# Side-chain swaps in a minibinder against Endonuclease III

Target, Endonuclease III: MNYEKLMEVFNLMHDRYGPQKWWPGDSEYEVAVGAILTQNTNWRNVESALENLKNANSLDPFTIDEMPAEQLATLIRPAGYYNVKAKRLKNFNHWLITEHDGQIEQLNNKSIDTLREELLSVNGIGRETADSIILYAVKKPTFVVDAYTCRIMLRHQFIDPYADYEQVKDFFESCLPADVELFNEYHALLVQVGKNHCKPKAKCAGCPLESLPHELDPMF

Starting binder: VTEADREFLARLDEYSEDELVLLVAAMFGVDPDEPRAQLDRAVGEDGLFGSWAAFYRYLYRMHLR

Structure prediction before any mutation:
Amino acid sequence: MNYEKLMEVFNLMHDRYGPQKWWPGDSEYEVAVGAILTQNTNWRNVESALENLKNANSLDPFTIDEMPAEQLATLIRPAGYYNVKAKRLKNFNHWLITEHDGQIEQLNNKSIDTLREELLSVNGIGRETADSIILYAVKKPTFVVDAYTCRIMLRHQFIDPYADYEQVKDFFESCLPADVELFNEYHALLVQVGKNHCKPKAKCAGCPLESLPHELDPMF
Amino acid sequence: VTEADREFLARLDEYSEDELVLLVAAMFGVDPDEPRAQLDRAVGEDGLFGSWAAFYRYLYRMHLR
């Protein structure tokens, strides 16, 4: 049964790395901005961009909405892709202001499906970013899929090498209870495994999942 | 993904690096004139992906709408 297999994976990772306590941030809004900035970059770069915004007293929906895109791009430069990310941040903030008075806490009253549909309608917010905002900022149980998830699950033969985002997400959600803390920790632990062991060139020695069936280099 | 998608993705190793970088830039929405300057750290020994083909396969699979 896939539940027992997925919980075995979780427990092996959790026993090795302990609680991850994701997502770092001083507010739900900061977490949402971080989710947008982390697209195709590492977290240290996002931290630097968030520090620039805080130091400029600009980590605020209305301030970012009013700021020229070029000025915003300069502040978030450490996150990379800063021209496109500046546009995406402004699109998110414009939506949040016009539909929710700039108040991320108003999203708590929406169902996951309604909130996800609205977030996906914002230009520049894809499935991973939408689900990251829902799980980490709004704290509703939706599973987040990233490159680490895909690589680990493919190598351990849980998913088809051509599975799209929704297929991977549905695999987890159909097998696991809808629990925010479980989904939060599961995603964070997969990132730990991906960073320390399940790299493009796999470093399986010492990996908490090493003893489970796996196949290297399926498409990496 | 469709059967046609699977065939396309399977043949990405036949594309040149320059072609793959342009495909990644288009999929991610980055200015084609900037793709390497902004994308360099995503691919390589210290990057998230081992090749440009792997990077584009990921974006294609995960950003289909």

Every structure and effect reported here was computationally predicted rather than measured.

## Round 1: R6I+L59T

With R6I+L59T, the binder was expected to bind about as tightly as before. In its first helix, Arg6 had formed a salt bridge with target Asp160 and rested against target Tyr162. Isoleucine kept the packing but had no charge to pair with the aspartate. In helix 4, Thr59 gave up the leucine's marginal contact with target Asn40. The salt bridge therefore appeared dispensable in this setting. The starting design remained the incumbent, the best design so far and the basis for the next swaps.

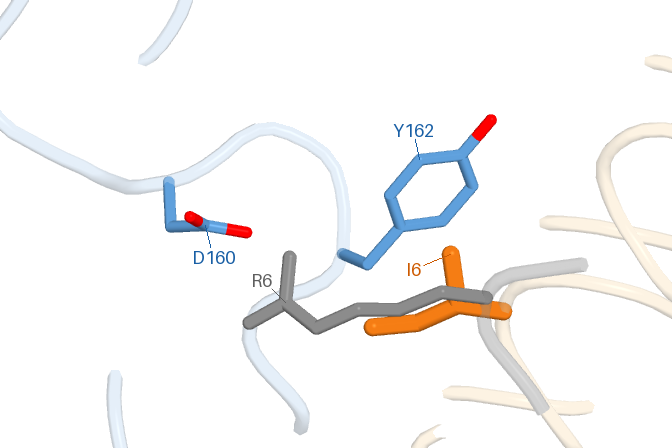
R6I beside target Asp160 and Tyr162, with the old side chain gray, the new one orange and the target's residues blue. Each close-up shows one of several predicted models, with close polar atoms joined by dashes; only those that persist from model to model count as bonds in the text.

## Round 2: F49Y+G50N

Taking on F49Y+G50N was predicted to impair the binder's engagement with the target. In the binder loop before helix 4, Phe49 had lain against target Ala147, while Gly50 had grazed target Pro200 and Phe220. The variant could not be placed reliably on the target. An added hydroxyl may have suited the nonpolar contact poorly, or the loop may have needed glycine's flexibility. Neither swap was kept.

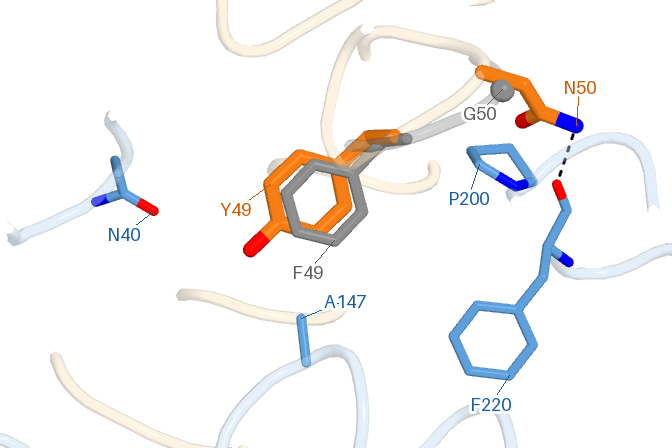
F49Y+G50N with target Asn40, Ala147, Pro200 and Phe220.

## Round 3: V30G+Y58I

In predicted binding, the V30G+Y58I variant fell far short of the incumbent. Binder Tyr58, in helix 4, had covered target Asp146 and Ala147 and hydrogen-bonded to the Ala147 backbone, whereas binder Val30, in a loop, had only brushed target Tyr81 and Val84. No dependable model of the complex emerged. Isoleucine has neither a ring nor a polar group, making Y58I the likelier cause, although glycine could also have loosened the loop. The pair was dropped.

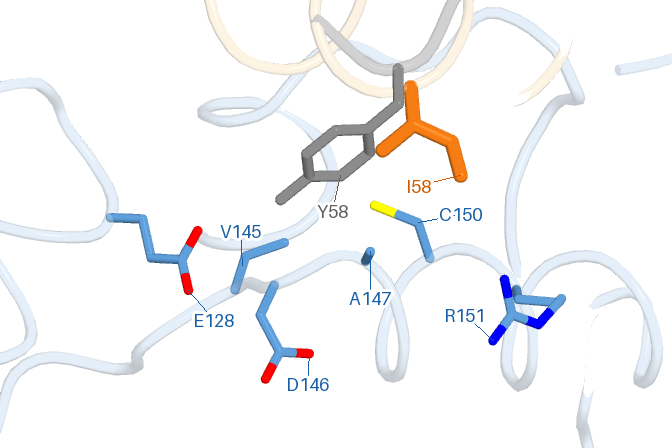
Y58I among target Glu128, Asp146, Ala147 and Arg151.

## Round 4: V30W+E34H

With V30W+E34H, the modelled association with the target seemed to hold. Despite its bulk, binder Trp30 only skimmed target Val84, and His34 in helix 3 lost the glutamate's faint contact with target Asn83. Both positions appeared to lie at the rim of the interface, where size and charge could change with little consequence. The incumbent stayed.

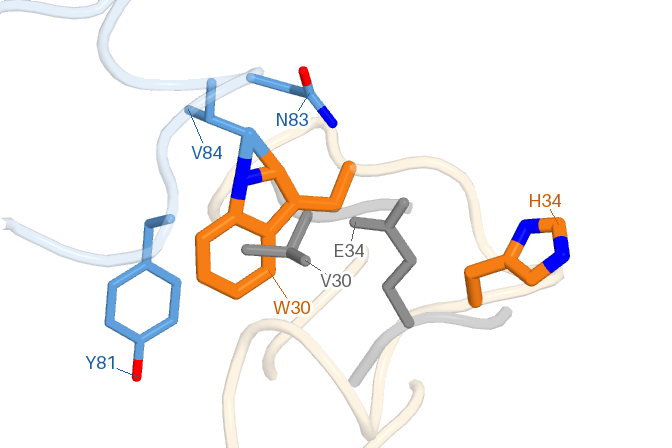
V30W+E34H near target Tyr81, Asn83 and Val84.

## Round 5: Y58H+R61L

For Y58H+R61L, the computed binding verdict was favorable. In binder helix 4, His58 still met target Ala147 but lacked the tyrosine's hydrogen bond and its contact with target Asp146. Leu61 stayed against target Tyr162 while giving up the arginine's hydrogen bonds to the backbone of target Pro161 and Ala163.

Lost contacts alone did not explain a gain. Leucine may have offered the aromatic ring a nonpolar partner without the cost of burying a charge, or the smaller histidine may have fitted more easily. Their effects were not separated, and both entered the new incumbent.

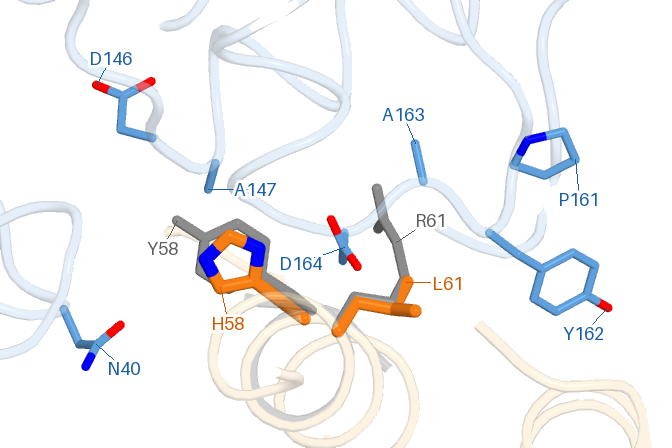
Y58H+R61L with target Asp146, Ala147, Pro161, Tyr162 and Ala163.

## Round 6: L48P+H58Y

There was reason to expect that L48P+H58Y made binding weaker. In the binder loop, Pro48 preserved the leucine's packing against target Tyr148 and its backbone hydrogen bond to target Arg151. The restored Tyr58 recovered its earlier contacts and added a hydrogen bond to target Glu128. Elsewhere, however, a bond between the backbones of binder Gly50 and target Phe220 disappeared. Proline may have reshaped the loop, or tyrosine may have shifted the binder's seating. The incumbent kept Leu48 and His58.

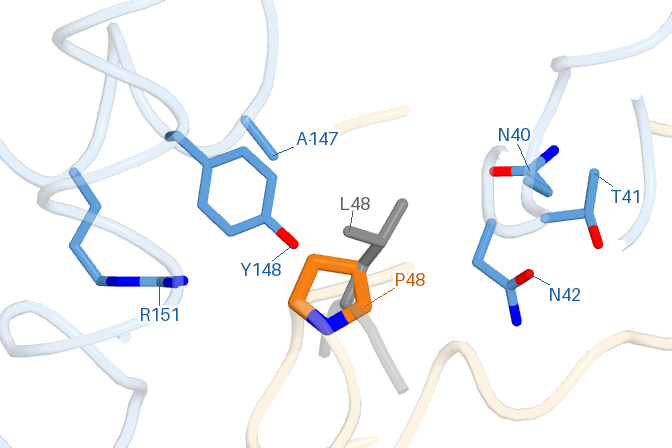
L48P near target Thr41, Ala147, Tyr148 and Arg151.

## Round 7: D46A+R57F

With D46A+R57F, the binder was expected to bind far less tightly. Its Arg57, in helix 4, had hydrogen-bonded to the backbone of target Pro161 and leaned on target Met219, and a phenylalanine side chain cannot supply that bond. Binder Asp46 had no stable partner on the target, though it might have supported its own loop. The variant's placement was too uncertain to settle the cause, and it was set aside.

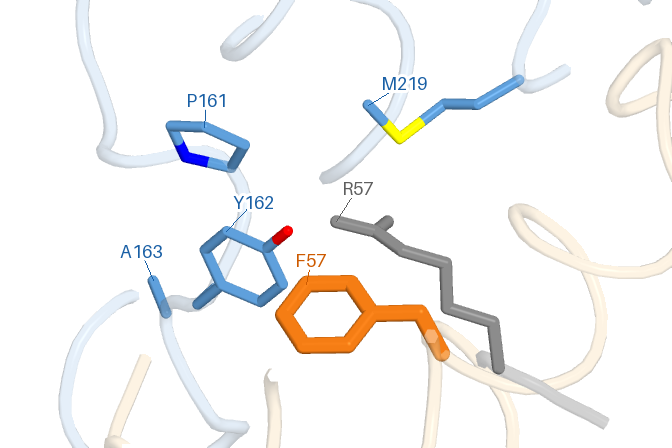
R57F, superimposed on the earlier design's pose, beside target Pro161, Tyr162 and Met219.

## Round 8: L39A+L48H

Adopting L39A+L48H was predicted to impair engagement severely. Binder Leu39, in helix 3, had packed against target Tyr81, and binder Leu48 against target Tyr148, each also making a hydrogen bond through its backbone. The variant had no well-defined bound arrangement. Shortening one leucine and making the other polar plausibly removed hydrophobic cover from the tyrosines, though either swap could have dominated. Both leucines were retained.

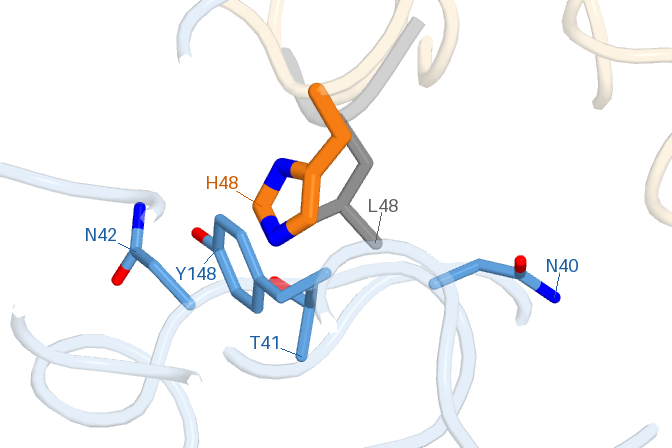
L48H with target Asn40, Thr41, Asn42 and Tyr148.

## Round 9: R41K+D46N

The R41K+D46N variant's predicted binding paralleled that of the incumbent, which stayed in place. In binder helix 3, Lys41 kept the positive charge but lost the arginine's hydrogen bond to target Asn45, apparently at little cost. Binder Asn46, like the aspartate, made no lasting contact. A negative charge there thus seemed unnecessary, so its removal was an unlikely explanation for round 7.

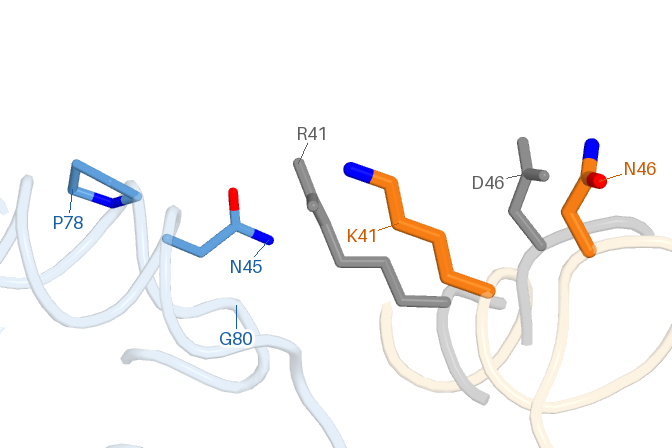
R41K+D46N near target Asn45, Pro78 and Gly80.

## Round 10: A54L+F55P

With A54L+F55P, the modelled association seemed to deteriorate sharply. Binder Ala54 had sat against target Phe220, and binder Phe55 had lightly touched target Asn40. No trustworthy complex was obtained for the variant. Both positions lie in helix 4, which proline could have disrupted because it lacks the amide hydrogen needed for helical bonding. Leucine might also have crowded a space suited to alanine. Neither went forward.

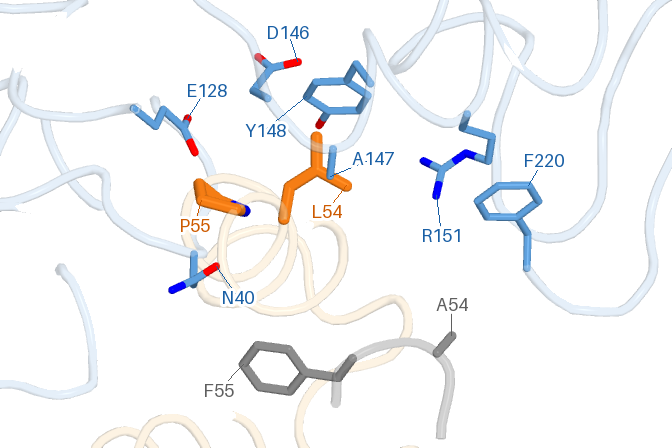
A54L+F55P, superimposed on the earlier design's pose, with target Asn40, Ala147 and Phe220.

## Round 11: R57V

For R57V alone, the computed binding verdict was unfavorable. Binder Val57 touched target Phe220 in place of Met219 and could not reproduce the arginine's hydrogen bond to target Pro161. The backbone bond between binder Gly50 and target Phe220 also vanished, as in round 6. This isolated swap suggested that the position benefited from a long hydrogen-bond donor, a reading consistent with round 7. Arg57 stayed.

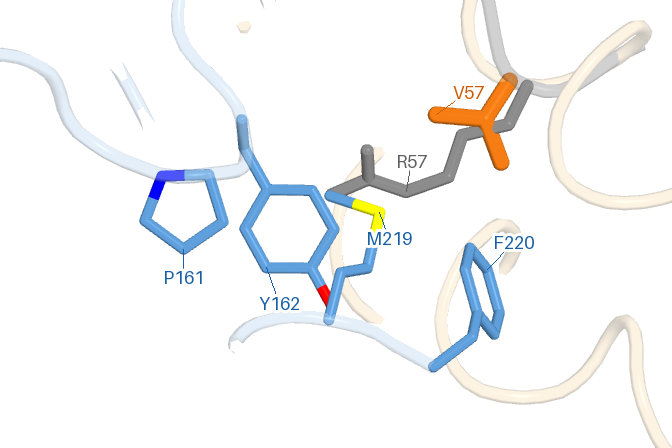
R57V beside target Pro161, Tyr162, Met219 and Phe220.

## Round 12: F28V+L64Y

There was reason to expect that F28V+L64Y made binding stronger. In binder helix 2, Val28 lost the phenylalanine's contact with target Asn40 but kept the packing against target Tyr81 and the backbone hydrogen bond to target Arg88. Near the binder's C terminus, Tyr64 did as leucine had, lying against target Asp164 and bonding through its backbone to target Arg127. These contacts left the gain unexplained, and the swaps joined the incumbent together.

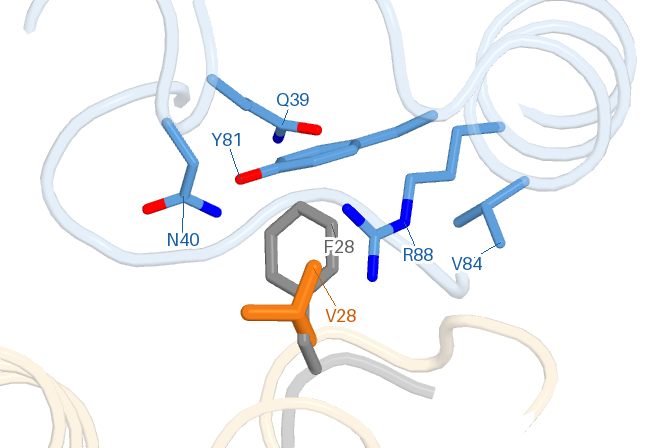
F28V among target Asn40, Tyr81, Val84 and Arg88.

## Round 13: M62I+R65D

With M62I+R65D, the binder was expected to bind much less tightly. Its Ile62, in helix 4, met target Cys150, Asp164 and Tyr165 just as methionine had. The terminal Asp65 grazed target Arg127, whereas the arginine had lacked a steady partner. Farther away, binder Leu48 exchanged target Ala147 for Thr41, suggesting a shift in seating. A β-branched side chain may have fitted less well than flexible methionine, or target Asp164 may have repelled the new carboxylate. The pair was discarded.

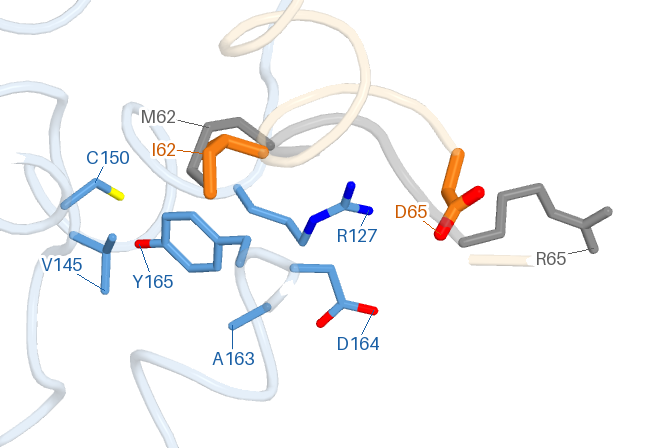
M62I+R65D with target Arg127, Cys150, Asp164 and Tyr165.

## Round 14: R6K+M62F

Engagement was predicted to suffer when the binder took on R6K+M62F. Its Lys6 remained against target Tyr162 but lost the salt bridge to target Asp160. Binder Phe62 kept the methionine's partners and also reached target Val145, while binder Arg65 gained packing and a salt bridge with target Asp164. Because round 1 had tolerated losing the Asp160 bridge, suspicion fell on the rigid ring at position 62, despite its added contact. The incumbent was unchanged.

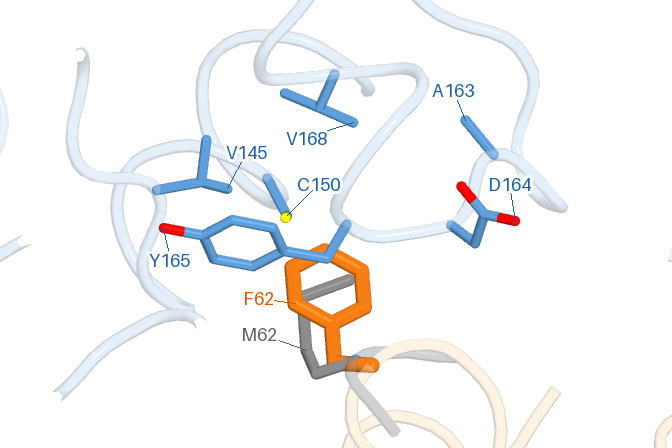
M62F among target Val145, Cys150, Asp164 and Tyr165.

## Round 15: P35W

In predicted binding, the P35W variant far outperformed the incumbent. Binder Pro35, in helix 3, had made no persistent contact, but tryptophan spread across target Gly80, Tyr81 and Tyr82. Binder Gln38 also gained packing against Gly80 and a hydrogen bond to the Tyr81 backbone, and binder Val28 reached target Asn40.

Glycine leaves the backbone accessible and tyrosines offer aromatic surface, so this patch probably suited a broad, flat indole ring. Removing proline may also have helped the helix settle. Trp35 was carried forward.

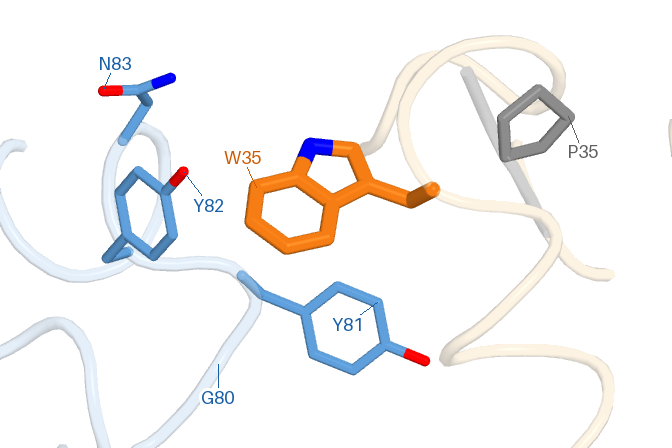
P35W beside target Gly80, Tyr81, Tyr82 and Asn83.

## Round 16: Q38R+H58L

With Q38R+H58L, the modelled association seemed to deteriorate greatly. Binder Gln38 had fitted against target Gly80 and Tyr81, hydrogen-bonding to the latter's backbone, and binder His58 had rested on target Ala147. The variant could not be positioned with confidence. Arginine may have been too long for the glutamine's site. Alternatively, position 58 may have needed a ring with a polar group, since isoleucine there had also accompanied a large loss. Both swaps were rejected.

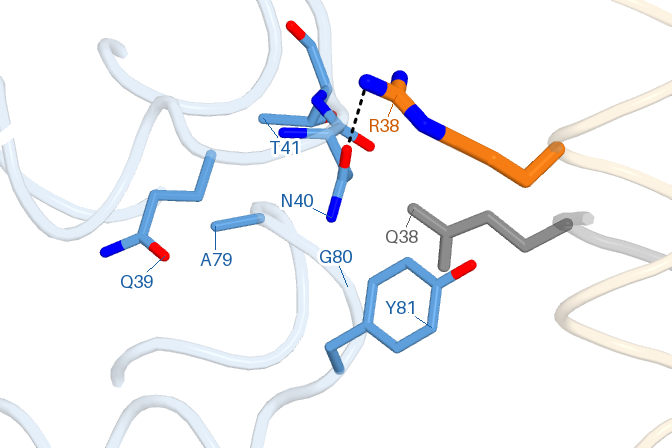
Q38R near target Asn40, Ala79, Gly80 and Tyr81.

## The final design: F28V+P35W+Y58H+R61L+L64Y

The best design overall combined the swaps from rounds 5, 12 and 15. It was predicted to bind far better than the start, and its interface was modelled with confidence.

Final binder: VTEADREFLARLDEYSEDELVLLVAAMVGVDPDEWRAQLDRAVGEDGLFGSWAAFYRHLYLMHYR

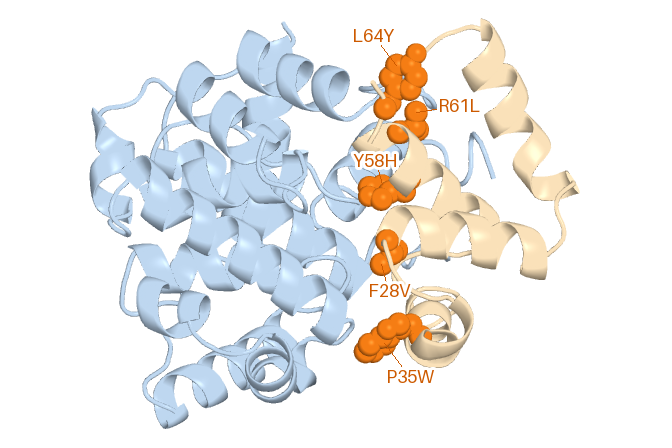
The whole final complex, with the target pale blue, the binder pale orange and the side chains that differ from the start as orange spheres.

## What this target wants from a binder

The predictions favored broad coverage of target Gly80, Tyr81 and Tyr82. Tryptophan at binder position 35 gave the only gain traced to a single swap. It was accompanied by nonpolar Val28 and Leu39, and by Gln38, whose amide bonded to the target backbone.

Around target Ala147 and Tyr148, the favored binder had hydrophobic Leu48 and Phe49, a flexible Gly50 and the compact polar ring of His58. Binder Leu61 joined Val1, Arg6 and Leu9 around target Tyr162, while Tyr64 lay against target Asp164. The predictions also preferred a long hydrogen-bond donor, arginine, at binder position 57, and a pliable methionine at 62 against target Cys150 and Tyr165.

They disfavored valine at binder position 57, along with variants carrying proline within helix 4, aliphatic residues at 58, branched or aromatic residues at 62, arginine at 38, or replacements for the leucines at 39 and 48. All but the first of these cautions came from paired swaps and remained inferences. Binder positions 6, 30, 34, 41, 46 and 59 each tolerated at least one substitution. Added contacts did not reliably improve predicted binding, which seemed to depend more on how well each side chain's shape suited its site.